Mutating a nanobody against a MORN repeat protein

The target was a MORN repeat variant from Flavobacteriaceae, possibly a single domain of it: MKIVMSLGALLLTCMLSAQQPEPRMERVGEQVKATYYHDNGEIAQVGFYQDGKLHGEWKMYDNEGKKLAMGQYIEGVRTGKWFFWEADGLKEVDYEQNKISRVVKWNQGEAVVVNE

The starting binder was a nanobody (VHH) of 126 residues: QVQLVESGGGPVEAGGSLRLSCAASGRTDSIKVMAWFRQAPGKEREFLSVLYWRTGFTSIADSVKGRFTMSRDPAKITVYLQMNGLKPEDTAVYYCAASRVPFFIYDTSEDEYDDWGQGTQVTVSS

Backbone model:
């Protein structure tokens, strides 16, 4: 006799027992590549550390694998162009040593400068 | 403006538990990230945990991993810090913070947060 569990019961059991997977840390030359996960196992963030500080390219994803943000650090300091995929459009931010120097927001394919 | 109010602090015996709450009000639609920090007497403010509002993703500092858990109530724009297995060294003022700009979870600088609560005292006795 085979016992078939309902789909609803299986989903509830998985939800009650789900935990965030532990981050994966990989040495890559003088850097450590870090990968962080959502509760469902999809990648939440991925990036690099050097000398214990955020360094190089960093990316953030939603729980369906869609990109939410990307940018870069140098020795823990935000720098260069960053992208944020927000609900109402794409936001580009230029950083100079952790300070915002320019923001461009795209609405329906049209850019609007929100600061100078 | 966003206003943050912490609550749930107080005295507790070692080994006990507390749940802190942080209720947000004002322009709460602008909140992208909320976090917990603490400051023990004579020490610098210490990052504890962060929650990304849009996804509910959380991360917690190694120093309290396994004992503290951050969570949220999306209906009330409220975050919680569940603290278990409390020790005297957990005695501190606990602060809630919010940011309007999303950033990566291991950017733990307090300079990245726009709004701060006044704090709630947690005192753990032996």
């Amino acid at each position: 006799m085979k016992i078939v569990m309902s789909l609803g019961a299986l989903l509830l059991t998985c939800m009650l027992s789900a935990q965030q997977p532990e981050p994966r840390m990989e040495r890559v030359g003088e850097q450590v590549k870090a990968t962080y996960y959502h509760d469902n196992g999809e990648i939440a963030q991925v990036g690099f550390y050097q000398d214990g500080k955020l360094h190089g390219e960093w990316k953030m994803y939603d729980n369906e694998g869609k990109k939410l943000a990307m940018g870069q650090y140098i020795e823990g300091v935000r720098t260069g162009k960053w992208f944020f995929w927000e609900a109402d459009g794409l936001k580009e931010v230029d950083y100079e040593q952790n300070k915002i120097s320019r923001v461009v927001k795209w609405n329906q394919g049209e850019a609007v400068v929100v600061n100078e | 403006q966003v206003q943050l109010v912490e609550s749930g602090g107080g005295p507790v015996e070692a080994g006990g538990s507390l749940r802190l709450s942080c209720a947000a009000s004002g322009r709460t639609d602008s909140i992208k990230v909320m976090a917990w920090f603490r400051q023990a007497p004579g020490k610098e403010r210490e990052f504890l945990s962060v929650l990304y509002w849009r996804t509910g993703f959380t991360s917690i500092a190694d120093s309290v991993k396994g004992r503290f858990t951050m969570s949220r109530d999306p209906a009330k724009i409220t975050v919680y810090l569940q603290m278990n297995g409390l020790k005297p060294e957990d005695t501190a003022v606990y602060y809630c913070a919010a940011s309007r700009v999303p950033f990566f979870i291991y950017d733990t600088s307090e300079d990245e947060y726009d709004d701060w609560g006044q704090g709630t005292q947690v005192t753990v006795s032996s």

Residues are numbered sequentially along each chain, not by an antibody scheme. The site lay mostly on the target's strands, which presented aromatic residues such as Tyr36, Trp58, Tyr73, Trp82 and Phe84 alongside Gln45, Met60 and Leu68. Target loops added polar and charged groups, including Gln20, Glu22, Asp62 and Arg78. The nanobody met this surface mainly through its CDR2 and CDR3 loops.

All structures and effects on binding described here were computed, and none was tested experimentally. Each design was made from the best one so far, called the working design, and compared with it.

The first design was R54I+F104A+Y106V. In CDR2, Arg54 had rested on target Leu68 and hydrogen-bonded to the backbone of Trp85. In CDR3, Phe104 had sat among target residues including Trp58, Met60, Tyr73 and Trp82, and Tyr106 against target Tyr36 and Tyr49. Engineered into the starting nanobody, these mutations loosened predicted binding. No reliable pose emerged. Shrinking several large side chains probably removed useful packing, though the loss could not be assigned to any one of them.

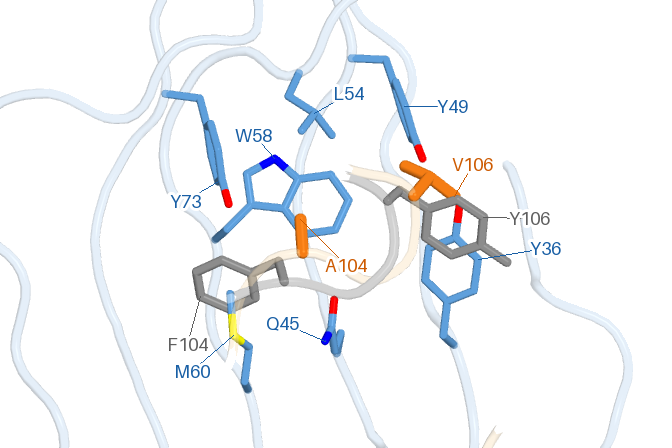
F104A and Y106V are shown near target Tyr36, Tyr49, Trp58 and Tyr73, with old side chains gray, new ones orange and target residues blue. Here and below, any dashes link polar atoms that lie close in one sampled model; the description keeps to bonds found in a majority of the models.

F57I changed a CDR2 ring that lay against target Tyr37, His38 and Ala44. Introducing it was predicted to lower binding, and the nanobody could not be placed with confidence. Isoleucine is also hydrophobic, but its branched shape may have been a poor substitute for a flat ring.

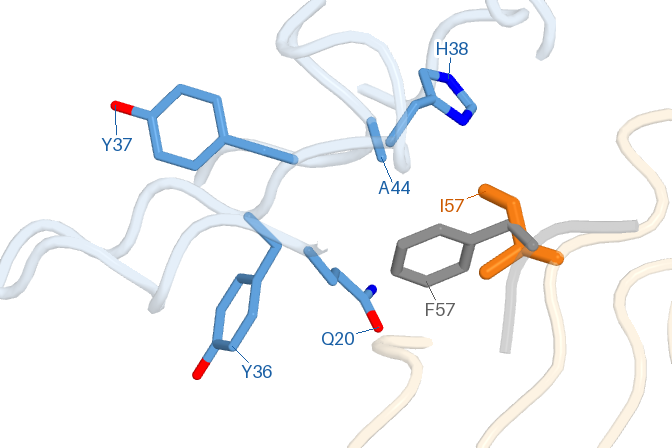
F57I is shown with target Tyr36, Tyr37, His38 and Ala44.

F104L altered only the CDR3 ring surrounded by target Gln45, Trp58, Lys59, Met60, Ala69, Tyr73 and Trp82. Its computed effect on binding was negative. There was no dependable pose to inspect, but this aromatic-rich pocket plausibly needed the size and flat face of phenylalanine.

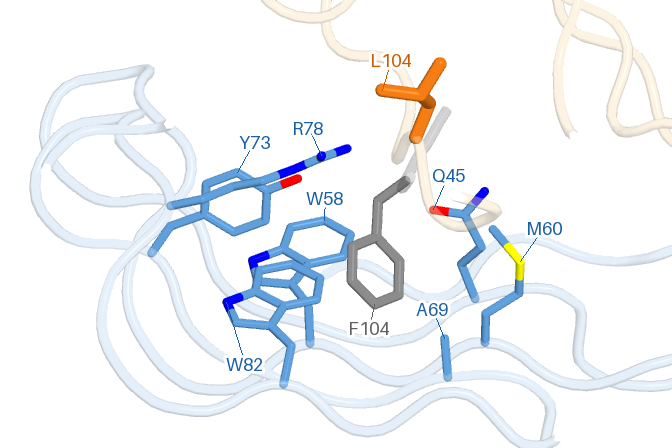
F104L is shown among target Trp58, Met60, Tyr73 and Trp82.

R54W put tryptophan in place of the CDR2 arginine that reached target Leu68 and the Trp85 backbone. With this mutation, predicted binding suffered. The pose was uncertain; a rigid indole may have been unable to reproduce arginine's flexible reach and polar tip.

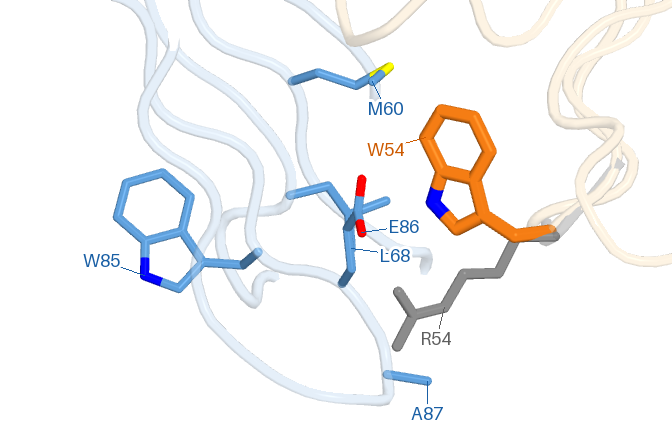
R54W is overlaid on the earlier pose beside target Leu68, Trp85 and Glu86.

R54Y+F104D+E112Y replaced that same arginine, the pocket-filling Phe104, and CDR3 Glu112, which formed a salt bridge with target Arg78. Built into the working design, the set greatly weakened modeled binding and left no trustworthy pose. Burying aspartate's charge among hydrophobic residues would be costly, although the other mutations could also have contributed.

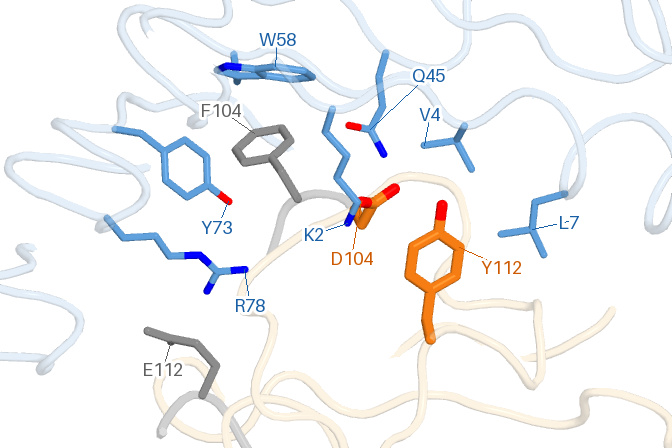
F104D and E112Y are shown with target Gln45, Trp58, Tyr73 and Arg78.

F57N exchanged the CDR2 ring on target Tyr37, His38 and Ala44 for a small amide. Introducing it lowered predicted binding, and its contacts could not be established. Since hydrophobic and polar replacements had both fallen short, the ring itself seemed to matter.

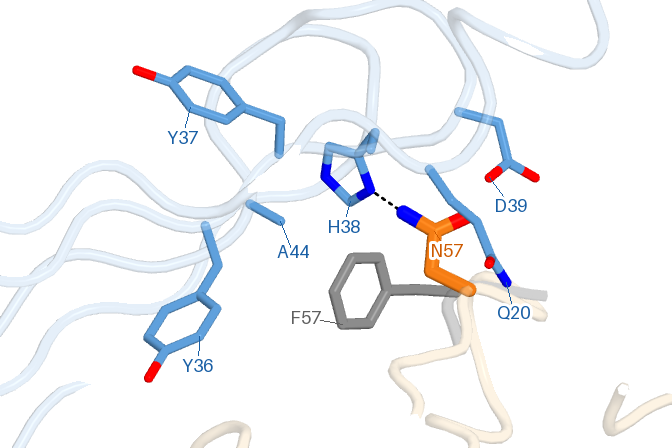
F57N is shown near target Tyr37, His38, Asp39 and Ala44.

Y106F removed the hydroxyl from the CDR3 tyrosine that leaned on target Tyr36 and Tyr49. The predicted effect on binding was neutral. Phenylalanine kept the same partners, suggesting that the hydroxyl added little. The starting nanobody remained the working design.

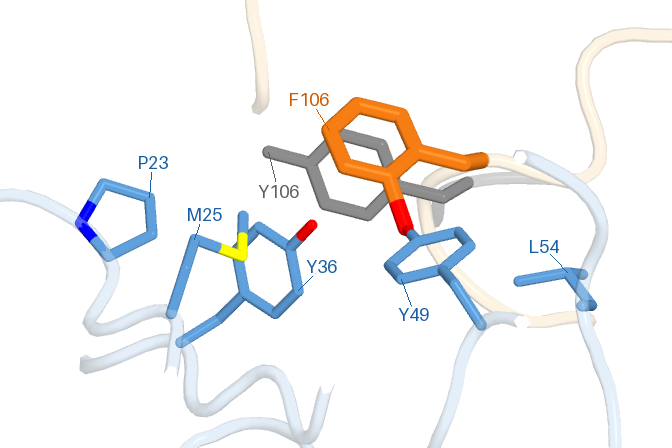
Y106F is shown beside target Tyr36, Tyr49 and Leu54.

V101L+I105V lengthened one CDR3 side chain and shortened another. Val101 had only grazed target Phe84 and Tyr95, while Ile105 had contacted target Tyr36 and Gln45, with a backbone hydrogen bond to the latter. For this pair, predicted binding improved, and both mutations entered the working design.

Leu101 found no consistent partner, and Val105 now lay against target Trp58. Binder Phe57 traded target His38 for Tyr36, while binder Tyr106 lost its packing on that tyrosine. The gain may have come from a resettling of the loops, and neither mutation could be credited alone.

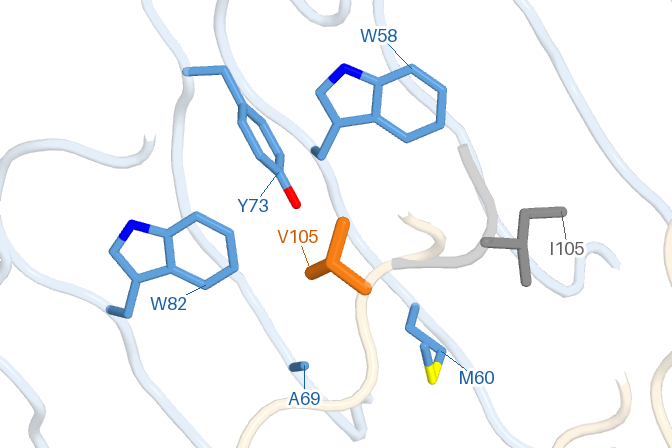
I105V is shown in an overlay of the two binders near target Trp58, Met60 and Tyr73.

F57L+L101F removed the CDR2 ring now resting on target Tyr36, Tyr37 and Ala44, and added a ring at the unengaged CDR3 position 101. Engineered into the working design, the pair loosened computed binding. Leu57 touched target Ala44 and Gln45, and Phe101 reached target Lys91, Ile100 and Val103. Those new contacts apparently failed to offset the lost aromatic packing, a reading consistent with the earlier mutations at position 57.

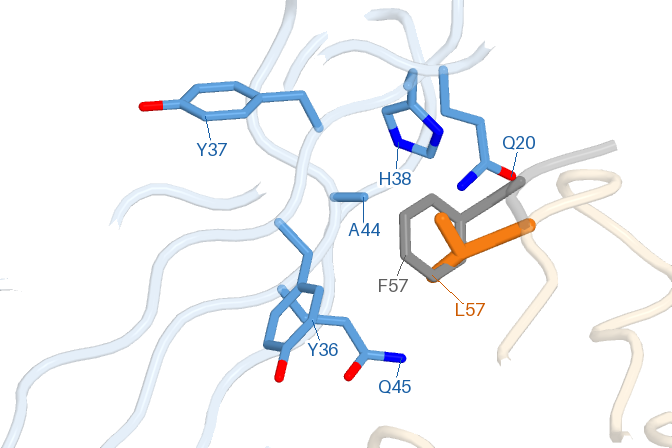
F57L is shown with target Tyr36, Tyr37, Ala44 and Gln45.

F103P+V105I+Y106F fell entirely within CDR3. Phe103 had brushed target Tyr73 and Arg78, Val105 had rested on target Trp58, and Tyr106 had only skimmed target Tyr49 and Leu54. Introducing the set sharply lowered predicted binding, with no reliable pose. Because Ile105 and Phe106 had each been accommodated earlier, suspicion fell on proline, which restricts the backbone, though it was not tested alone.

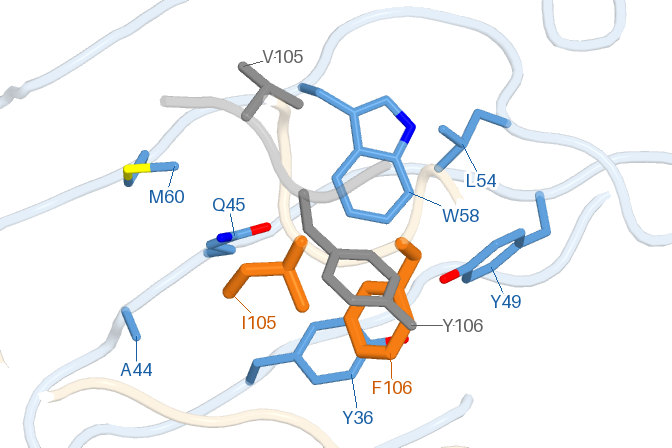
V105I and Y106F are overlaid on the earlier pose near target Tyr36, Gln45, Tyr49 and Trp58.

Y52P+F103P+Y106W changed CDR2 Tyr52, which lay on target Met60, along with the lightly engaged binder residues Phe103 and Tyr106. The modeled effect on binding was strongly negative, and the binding geometry was unresolved. Prolines might have distorted both loops, and tryptophan might have crowded position 106.

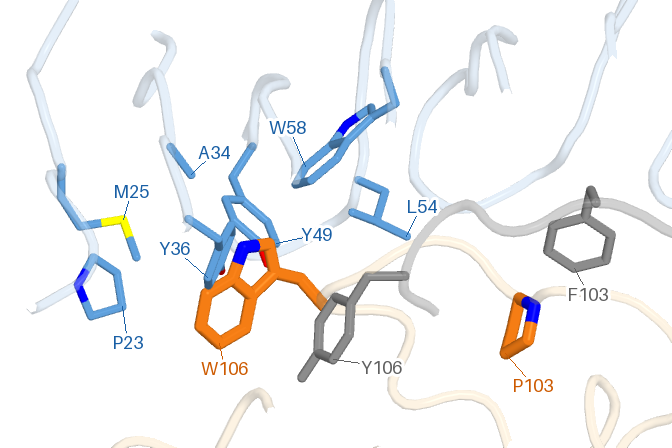
Y106W and F103P are overlaid on the earlier pose beside target Tyr36, Tyr49, Leu54 and Trp58.

F104L was then tried in the updated working design, where the ring's steady partners were target Met60 and Ala69. Here too, predicted binding suffered. Leu104 met target Gln45 instead, again suggesting that leucine could not occupy the site as phenylalanine did.

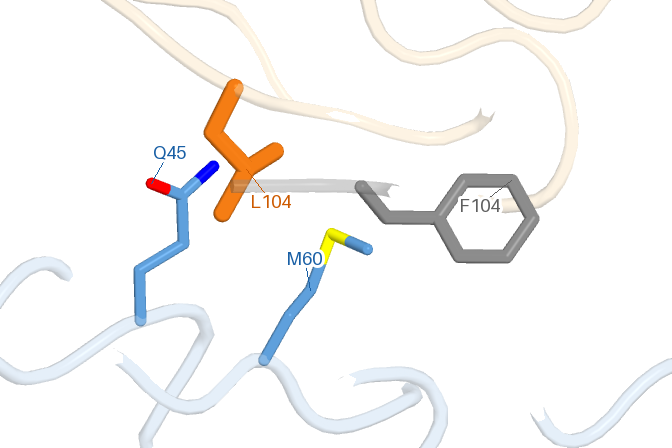
F104L is shown in an overlay of the two binders with target Gln45 and Met60.

Y106G removed the CDR3 side chain that made only glancing contact with target Tyr49 and Leu54. Engineered into the working design, it tightened predicted binding greatly and was carried forward.

Gly106 remained at the fringe of the same target residues, so its own contacts did not explain the gain. Glycine takes up little room and permits unusual backbone angles, which may have let the loop seat better. In keeping with that idea, binder Phe104 was broadly engaged with its pocket again in this design.

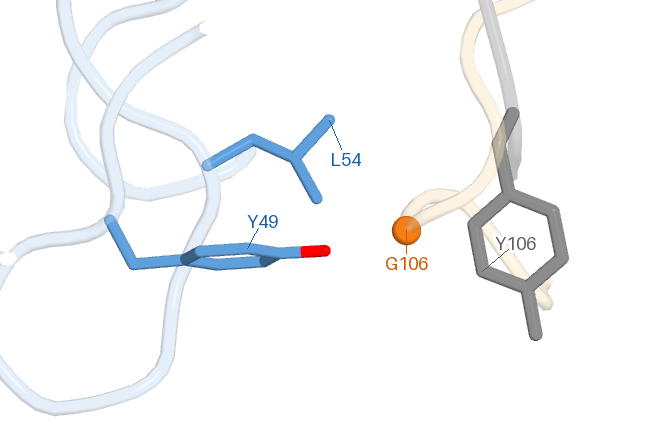
Y106G is shown in an overlay of the two binders near target Tyr49 and Leu54.

F57D+F104R placed charges in CDR2 and CDR3. Phe57 had covered target Gln20, Tyr36, Tyr37 and Ala44, while Phe104 had filled the pocket around target Trp58, Met60 and Trp82 and made a backbone hydrogen bond to target Tyr73. Introducing the pair was predicted to lower binding severely. No credible pose remained, probably because ring packing was lost and charged groups are hard to strip of water.

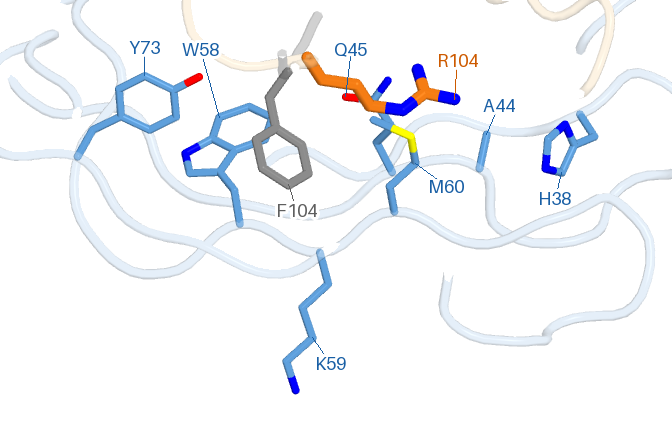
F104R is overlaid on the earlier pose among target Gln45, Trp58, Met60 and Tyr73.

Y52W+G56Y+L101T enlarged two CDR2 residues and made a CDR3 residue smaller and more polar. Tyr52 had hydrogen-bonded to target Gln45 and rested on Met60. Gly56 had just reached target Gln20, and Leu101 had grazed target Lys91, Tyr95 and Ile100. The computed effect on binding was neutral, and the mutations were not kept.

Trp52 retained target Met60 without the hydrogen bond, while Tyr56 and Thr101 made only marginal contact. Binder Phe57 and Val105 gained packing on target Gln45 and Trp58, respectively, but binder Asp107 lost a salt bridge to target Arg78. Gains and losses may have canceled.

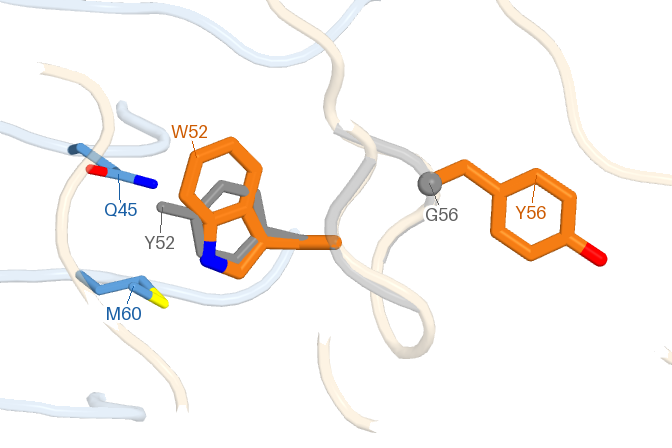
Y52W and G56Y are shown with target Gln45 and Met60.

P102Y+F103G+E112G reworked CDR3. Pro102 had sat on target Met60 and Phe84, Phe103 had brushed target Met60 and Tyr73, and Glu112 had paired with target Arg78. With this combination, predicted binding improved, and it became the working design.

Tyr102 kept proline's partners, extended to target Leu68 and Ala69, and made a backbone hydrogen bond to target Arg78. Both glycines made little contact, and the salt bridge from position 112 disappeared. Binder Phe104 gained packing on target Gln45, and binder Asp107 a hydrogen bond to target Tyr73. A broader ring beside a flexible glycine plausibly covered the hydrophobic surface better, but no design separated these contributions.

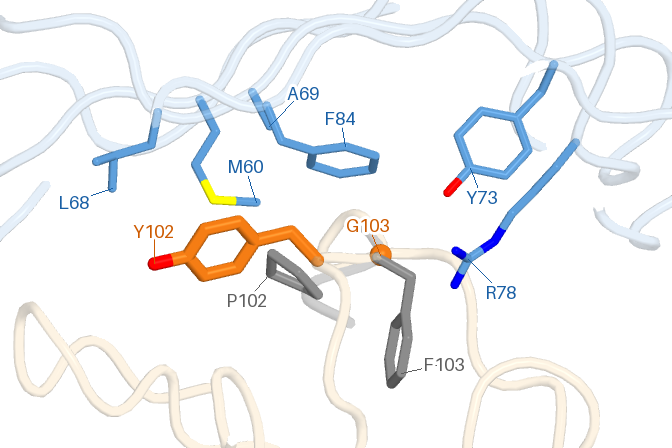
P102Y and F103G are shown with target Met60, Leu68, Ala69, Arg78 and Phe84.

L101F+F104L+D107F changed the CDR3 leucine now lying on target Phe84, the pocket ring, and Asp107, which touched target Leu54, hydrogen-bonded to Tyr73 and formed a salt bridge with Arg78. Built into the working design, the mutations greatly loosened modeled binding. No pose was dependable. F104L had already been unfavorable alone, and losing aspartate's polar links may have compounded the damage.

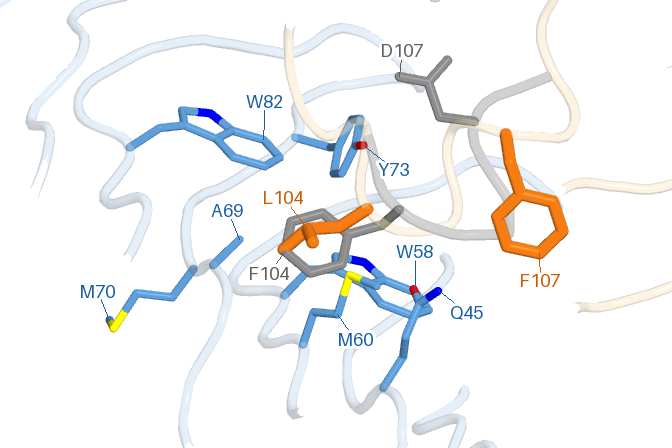
F104L and D107F are shown near target Trp58, Met60, Tyr73 and Trp82.

F104A+D107S cut the CDR3 pocket ring back to a methyl group and removed the carboxylate that engaged target Tyr73 and Arg78. Introducing the pair lowered predicted binding steeply. The nanobody could not be placed reliably; an emptied pocket and a missing salt bridge were the likely causes, in unknown proportions.

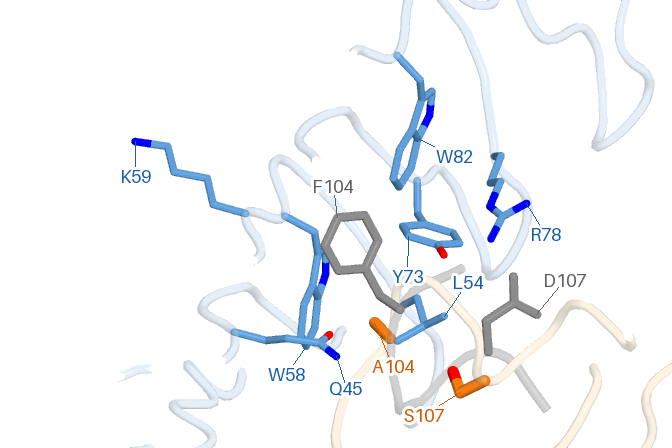
F104A and D107S are shown with target Leu54, Trp58, Tyr73, Arg78 and Trp82.

The best design overall carried V101L+P102Y+F103G+I105V+Y106G+E112G. It was predicted to bind far better than the starting nanobody, and its interface was modeled with confidence.

Its sequence was: QVQLVESGGGPVEAGGSLRLSCAASGRTDSIKVMAWFRQAPGKEREFLSVLYWRTGFTSIADSVKGRFTMSRDPAKITVYLQMNGLKPEDTAVYYCAASRLYGFVGDTSEDGYDDWGQGTQVTVSS

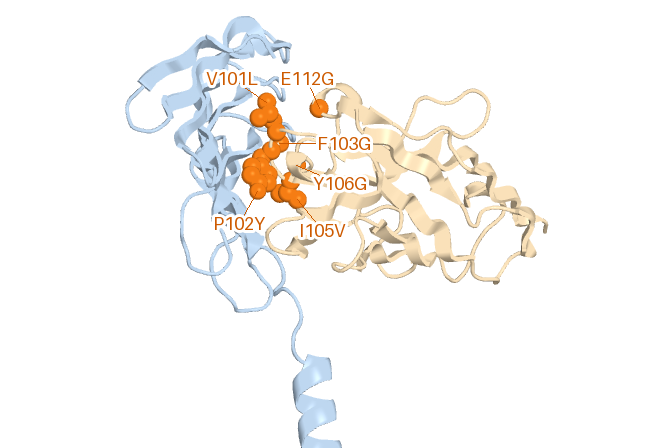
The whole final complex is shown with the target pale blue, the binder pale orange and the mutated side chains as orange spheres.

The predictions favored a binder that laid aromatic rings on the target's strands. Binder Phe104 filled the pocket around target Trp58, Met60, Tyr73 and Trp82, and binder Phe57 covered target Tyr36, Tyr37 and Ala44. Every design that replaced either ring fared worse, whether the substitute was aliphatic, polar or charged. Binder Tyr102, favored as part of a combination, spanned target Met60, Leu68, Ala69 and Phe84, with the aliphatic Leu101 and Val105 of CDR3 packing nearby.

Polar contacts surrounded this core in the best model. Binder Asp107 engaged target Tyr73 and Arg78, binder Arg54 paired with target Asp62, and framework Lys65 with target Glu22. Binder Tyr52 and the Thr58 backbone hydrogen-bonded to target Gln45 and Gln20, respectively. Of these positions, only 54 was mutated alone, so the support for the others was less direct.

Overall, the predictions favored keeping phenylalanine at binder positions 57 and 104, preserving Arg54 and Asp107, and using glycine where CDR3 rings made little contact, at 106 and, together with Tyr102 and Gly112, at 103. They argued against shrinking or charging the anchoring rings, against tryptophan at 54 and, more tentatively, against proline at 52 or 103.